Biochemist: The target is a PEP-utilising enzyme mobile domain-containing protein from the Patescibacteria group.

Target sequence: MGNKVLLKGTGASPGIVRGIVRLVKFQEEVEMLSQGEILVTSFINPDFVSSIKRNPKISGIITDKGGATCHAAIIAREFKISYIAGAAGATKRLKNNLEVIIDGGKGIIYEAPQ

Starting nanobody, numbered sequentially along the chain: QVQLQESGGGLVQAGGSLRLSCAASGITIDDALLAWYRQTPGKQRERIAIIADPSFPKYVDSVKGRFTISRDDAKNTMYLQMNSLIPEDTAVYYCNLLQIIDGKEPKFWGRGTQVTVSS

Structural biologist: Every structure and binding outcome we discuss is computed rather than measured.

Biochemist: Is A32T in the binder worth making?

Structural biologist: Probably not; binding is predicted to fall sharply. Ala32, in CDR1, only grazes the target's Phe26, and with threonine there is no reliable model of the complex. So slight a contact doesn't explain the drop, though a branched side chain might disturb the loop. The starting design remains the baseline.

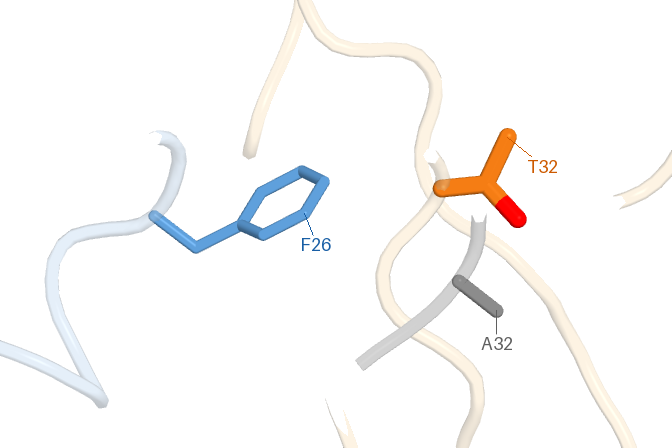
A32T beside the target's Phe26, with the old side chain in gray, the new one in orange and target residues in blue. In every panel, a dashed line is a polar contact in that particular model; the discussion ignores those that don't recur across predictions.

Biochemist: Are L33V and I50T together likely to strengthen binding?

Structural biologist: No, they probably weaken it greatly. The binder's Leu33, in CDR1, rests against the target's Phe26 and Glu29, and its Ile50, in CDR2, against Glu29 and Met32. The variant can't be placed with confidence. Both substitutions remove nonpolar surface, which may loosen the fit, but their effects can't be separated. Neither is kept.

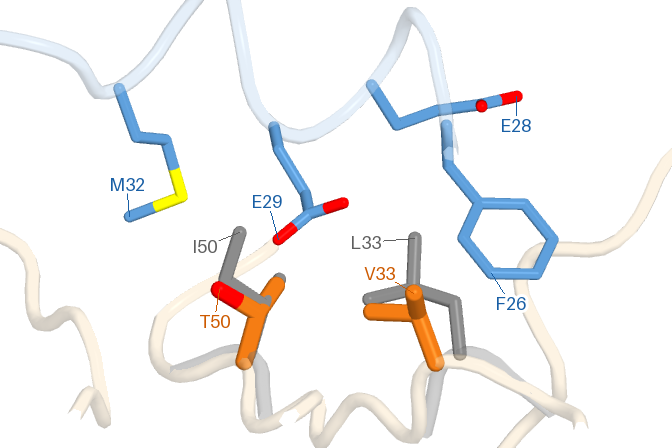
L33V and I50T laid onto the baseline pose, with the target's Phe26, Glu28, Glu29 and Met32.

Biochemist: Would A52P leave binding unaffected?

Structural biologist: No, predicted binding rises. In CDR2, Ala52 hardly reaches the target's Glu29, whereas proline sits against it. The binder's Phe56 also gains contact with the target's Asn97, although its Asp53 loses a hydrogen bond to Asn96. Proline plausibly fills a small gap while stiffening the loop. This becomes the baseline.

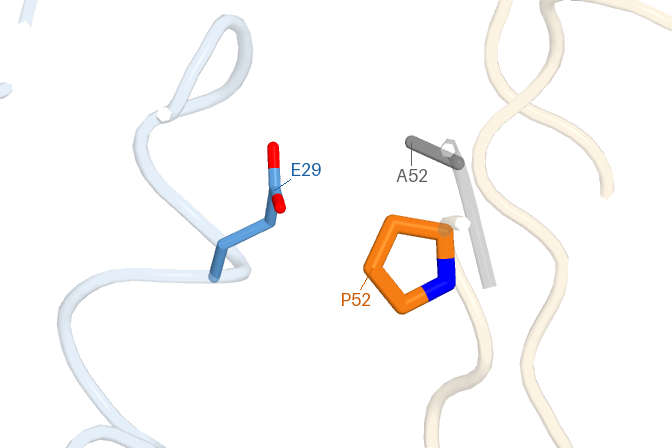
A52P next to the target's Glu29.

Biochemist: Is I100L worth a try?

Structural biologist: Not for binding; no real change is expected. Ile100, in CDR3, leans on the target's Phe26, and leucine does the same. Either shape of greasy side chain seems to suit this part of the ring. The baseline keeps isoleucine.

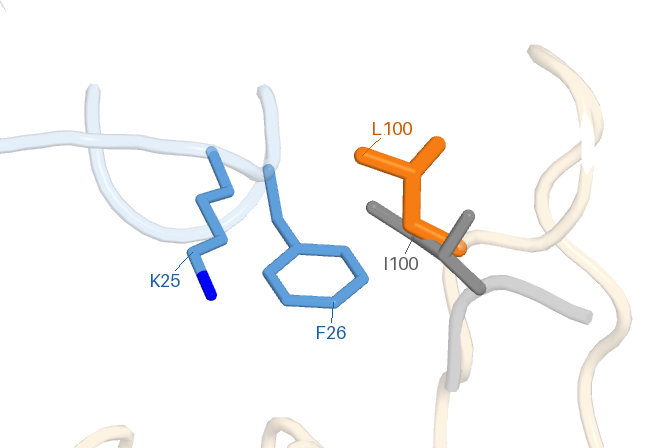
I100L with the target's Lys25 and Phe26.

Biochemist: Is F56R likely to improve binding?

Structural biologist: No, it probably weakens it. The binder's Phe56, in CDR2, lies against the target's Arg22, Asn96 and Asn97. Arginine instead forms a salt bridge with Glu29 and a hydrogen bond to the Leu23 backbone, while bringing its positive charge near Arg22. The binder's Arg47 also loses contact with the target's Met32. The new polar bonds apparently don't make up for the ring's packing, so Phe56 stays.

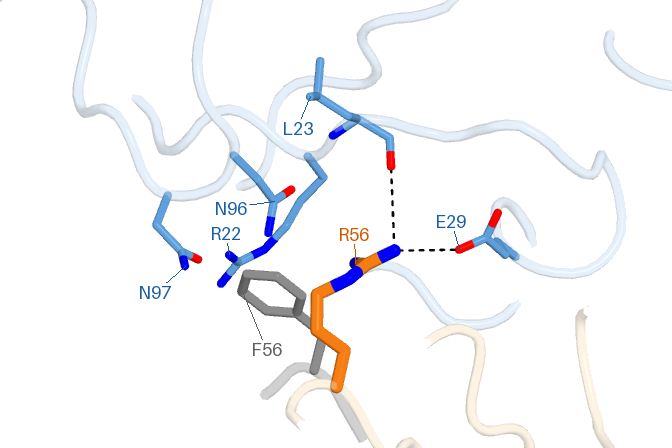
F56R among the target's Arg22, Leu23, Glu29, Asn96 and Asn97.

Biochemist: Is it true that L33I would make no difference?

Structural biologist: No, binding is predicted to drop steeply. Leucine at binder position 33 contacts the target's Phe26 and Glu29, but isoleucine yields no trustworthy pose. The two are equal in size and similarly greasy, so I suspect shape matters: isoleucine branches closer to the backbone. We keep leucine.

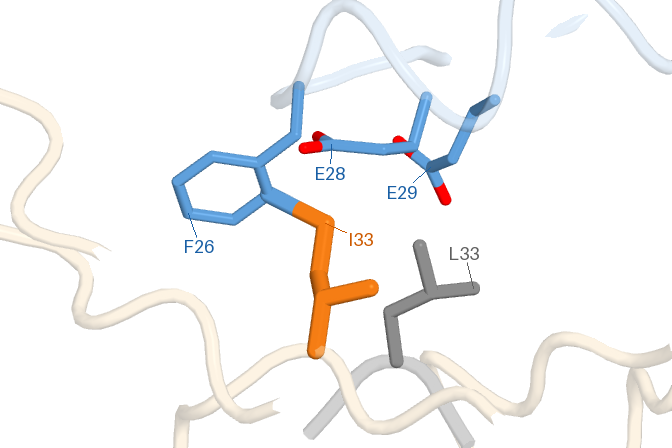
L33I with the target's Phe26, Glu28 and Glu29.

Biochemist: What about D31G? Is it worth it?

Structural biologist: Probably, yes; a gain in binding is predicted. The binder's Asp31, in CDR1, hydrogen-bonds through its backbone to the target's Lys25, and glycine preserves that bond. The contacts therefore don't explain the gain. Glycine may let the loop settle more comfortably, or shedding a negative charge may help near an acidic helix. D31G joins A52P in the baseline.

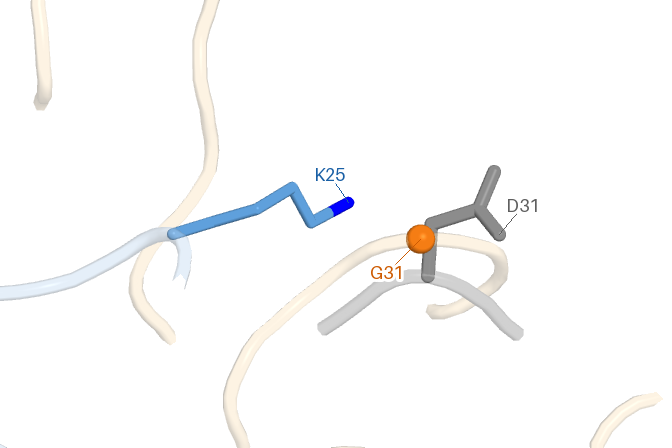
D31G beside the target's Lys25.

Biochemist: Should we expect K58W to strengthen binding?

Structural biologist: No, it probably weakens it a great deal. The binder's Lys58, in CDR2, lies along the target's Met32 and forms a salt bridge with Glu37, despite the like charge of Arg22 nearby. Tryptophan retains only the Met32 contact, and the binder's Arg47 loses its own contact with that methionine. The salt bridge seems to be worth more than relief from Arg22, though bulk could also hurt. Lys58 stays.

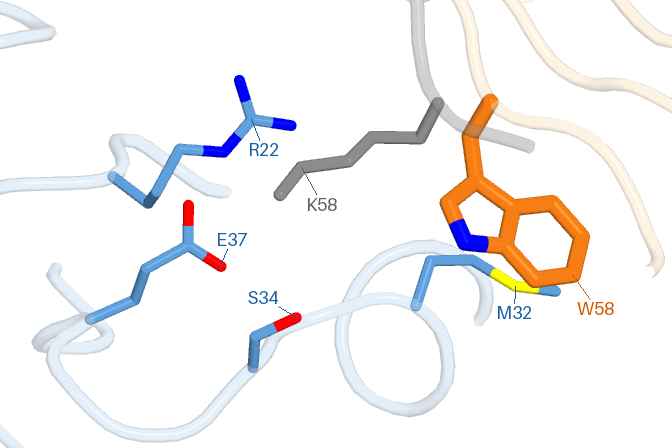
K58W with the target's Arg22, Met32, Ser34 and Glu37.

Biochemist: With Gly31 now in the binder, would F56R be neutral?

Structural biologist: No, predicted binding drops again. Here Phe56 rests on the target's Asn96 and Asn97. Arginine keeps the Asn96 contact and hydrogen-bonds to the Leu23 backbone, but loses Asn97. It has no close approach to Arg22 this time, so repulsion can't be the whole story. Losing the flat aromatic ring better fits both results. The baseline is unchanged.

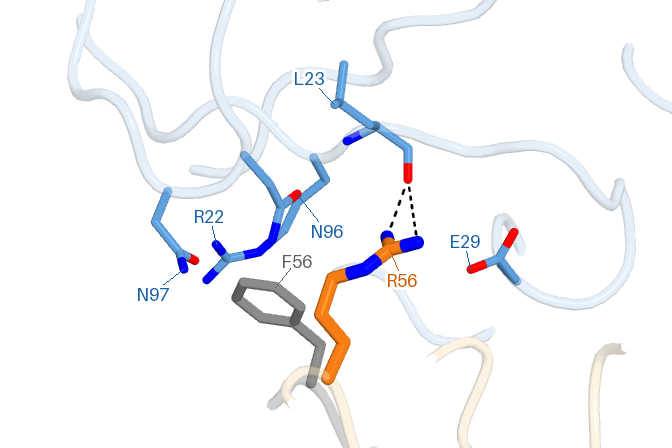
F56R in the Gly31 background, with the target's Arg22, Leu23, Glu29, Asn96 and Asn97.

Biochemist: Is L33F worth making?

Structural biologist: Probably not; a large loss of binding is predicted. The contacts of the binder's Leu33 with the target's Phe26 and Glu29 give way to a complex too uncertain to interpret. Pairing two aromatic rings can be favorable, but this space may not accommodate a rigid, larger side chain. Leucine remains.

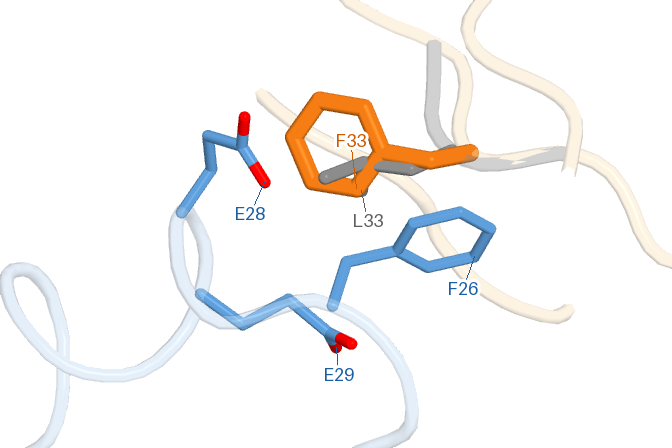
L33F with the target's Phe26, Glu28 and Glu29.

Biochemist: Is L98R likely to tighten binding?

Structural biologist: No, it is probably neutral. Leu98, in CDR3, touches the target's Phe26 and Glu28. Arginine keeps both contacts and adds a salt bridge to Glu28. Meanwhile the target's Met32 gains the binder's Val60 as a neighbor and loses Arg47, both framework residues. The cost of pulling a charge out of water may cancel the new bridge's benefit. The substitution isn't carried forward.

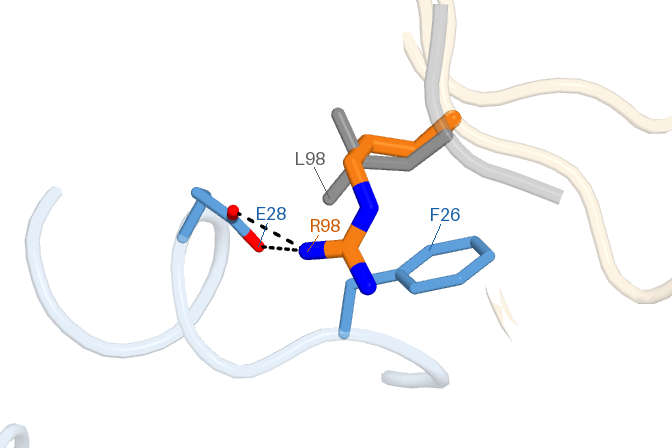
L98R with the target's Phe26 and Glu28.

Biochemist: Would K58Y with Q99M leave binding as it is?

Structural biologist: No, it is expected to fall heavily. In the baseline, the binder's Lys58 contacts the target's Met32 and Glu37, while Gln99, in CDR3, just brushes Phe26. No dependable pose emerges for the pair. Tyrosine, like tryptophan, can't form the salt bridge, which makes it a suspect, but Q99M may contribute too. Both are dropped.

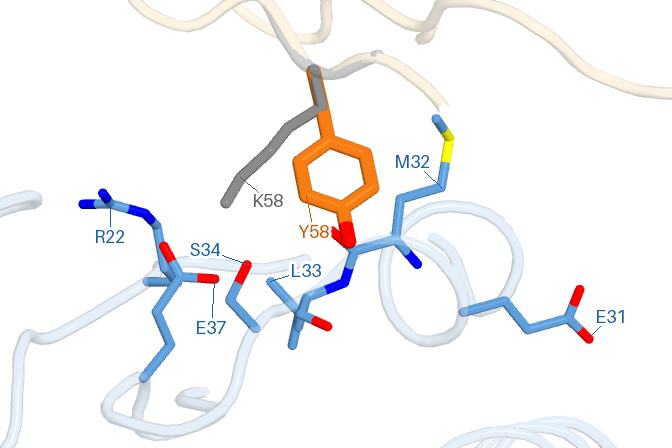
K58Y laid onto the baseline pose, with the target's Arg22, Glu31, Met32, Leu33, Ser34 and Glu37.

Biochemist: Is it worth combining L33Y and P52L?

Structural biologist: Probably not; predicted binding is much weaker. The binder's Leu33 and Pro52 both press on the target's Glu29, with Leu33 also meeting Phe26. The variant's placement is unresolved. Two larger side chains could crowd this patch, although I can't apportion the loss between them. The baseline stands.

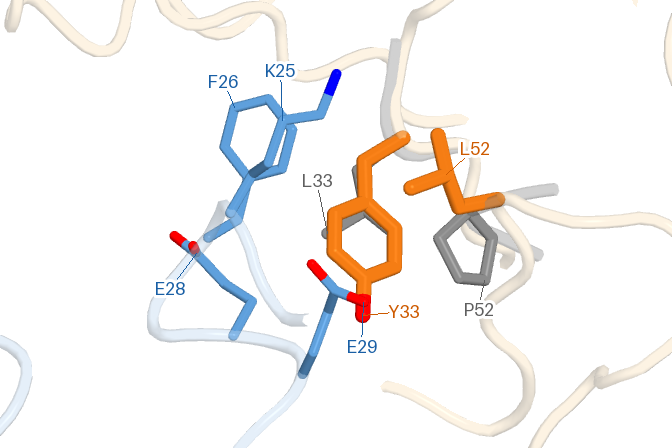
L33Y and P52L laid onto the baseline pose, with the target's Lys25, Phe26, Glu28 and Glu29.

Biochemist: Are L33M and I100W likely to help binding?

Structural biologist: No, they probably weaken it severely. The binder's Leu33 and Ile100 share the target's Phe26, and replacing both leaves no credible docked arrangement. Methionine may lack the shape that position 33 seems to need, or tryptophan may be too big at 100. This round can't distinguish those possibilities, and neither substitution is retained.

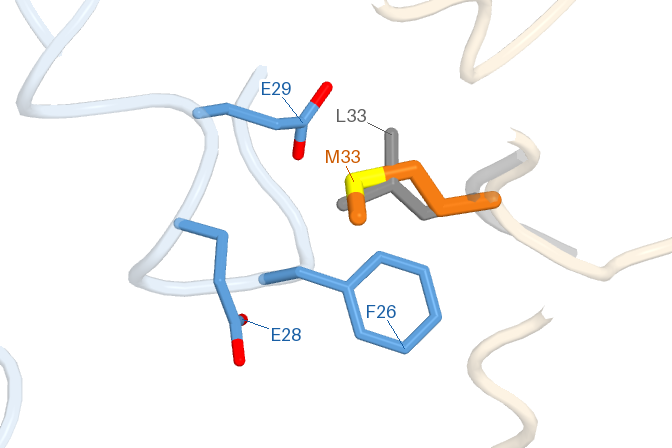
L33M with the target's Phe26, Glu28 and Glu29.

Biochemist: Is it true that P52N would have no effect?

Structural biologist: No, the prediction is weaker binding. The binder's Pro52 simply rests on the target's Glu29. Asparagine keeps that contact and adds hydrogen bonds to Glu29 and the Leu23 backbone. Those bonds may merely replace ones to water, while proline's rigidity is lost. That reading also fits proline's advantage over alanine, and Pro52 stays.

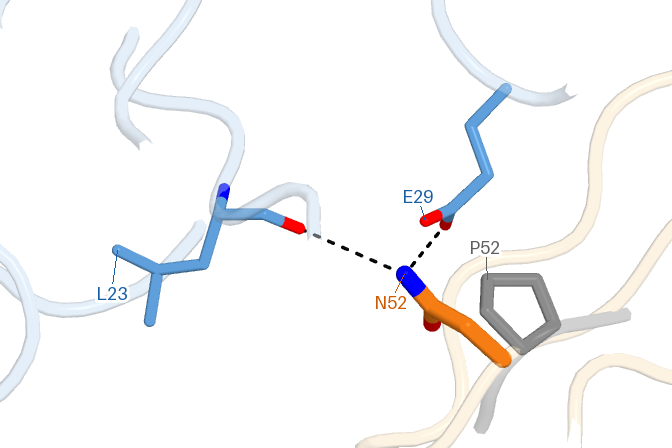
P52N with the target's Leu23 and Glu29.

Biochemist: Are L98V and E105T worth making together?

Structural biologist: Probably, yes; stronger binding is predicted. Both lie in CDR3. Leu98 contacts the target's Phe26 and Glu28, while valine touches only Phe26. Glu105 merely skims the target's Lys25 and Phe26, whereas threonine settles against Phe26. The binder's Leu33 now reaches Glu28, and its Val60 meets Met32. Compact side chains may fit better around the ring, and removing an acid may suit this acidic surface, but neither substitution can be credited alone. Both enter the baseline.

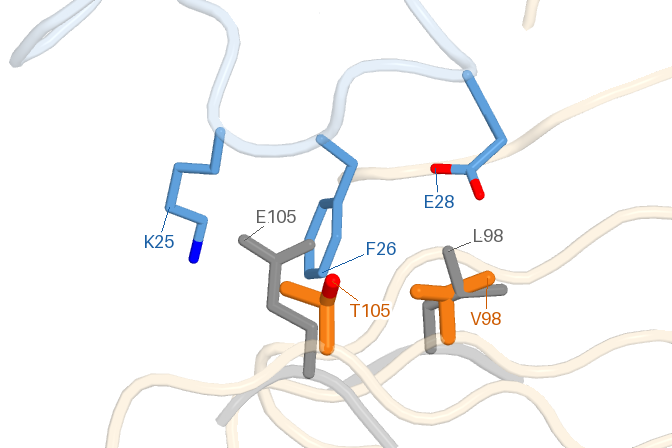
L98V and E105T with the target's Lys25, Phe26 and Glu28.

Biochemist: Which design comes out best overall?

Structural biologist: The one carrying D31G, A52P, L98V and E105T. It is predicted to bind far better than the starting nanobody, with moderate confidence in the modelled interface.

Final sequence: QVQLQESGGGLVQAGGSLRLSCAASGITIDGALLAWYRQTPGKQRERIAIIPDPSFPKYVDSVKGRFTISRDDAKNTMYLQMNSLIPEDTAVYYCNLVQIIDGKTPKFWGRGTQVTVSS

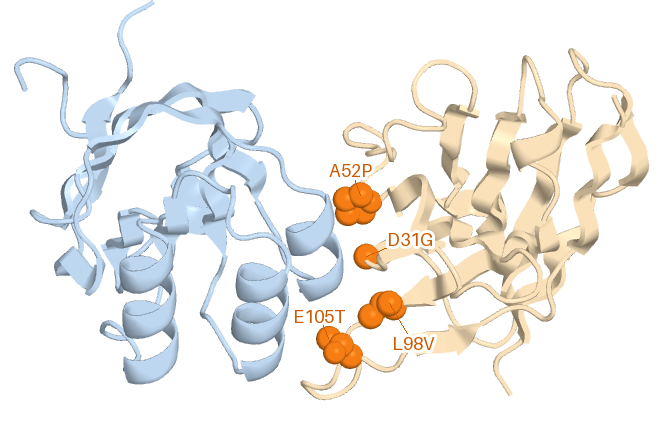
The whole final complex, with the target in pale blue, the binder in pale orange and side chains that differ from the start as orange spheres.

Biochemist: So what does this target want from a binder?

Structural biologist: The predictions favor close packing over the target's Phe26 and the neighboring helix bearing Glu28, Glu29 and Met32. The binder's Leu33, Val98, Ile100 and Thr105 surround Phe26, while Ile50 and Pro52 cover Glu29, and Ile50 and Val60 meet Met32. Position 33 looks especially particular about leucine, whereas 100 accepts leucine or isoleucine. Among the residues tried, the models also prefer glycine at 31, alanine at 32, proline at 52 and phenylalanine at 56, against the target's Asn96.

Positive side chains complement the target's acids: Arg47 pairs with Glu31, Lys58 with Glu37, and Lys107 with Glu28. Of these three binder positions, only 58 is probed, and it appears to need its lysine.

The predictions argue against reshaping the binder's Leu33, putting an aromatic at 58, or trading the rings at 52 and 56 for polar side chains. Extra hydrogen bonds or salt bridges at 52, 56 and 98 bring no predicted gain, so favor a snug fit and preserve the existing charge pairs.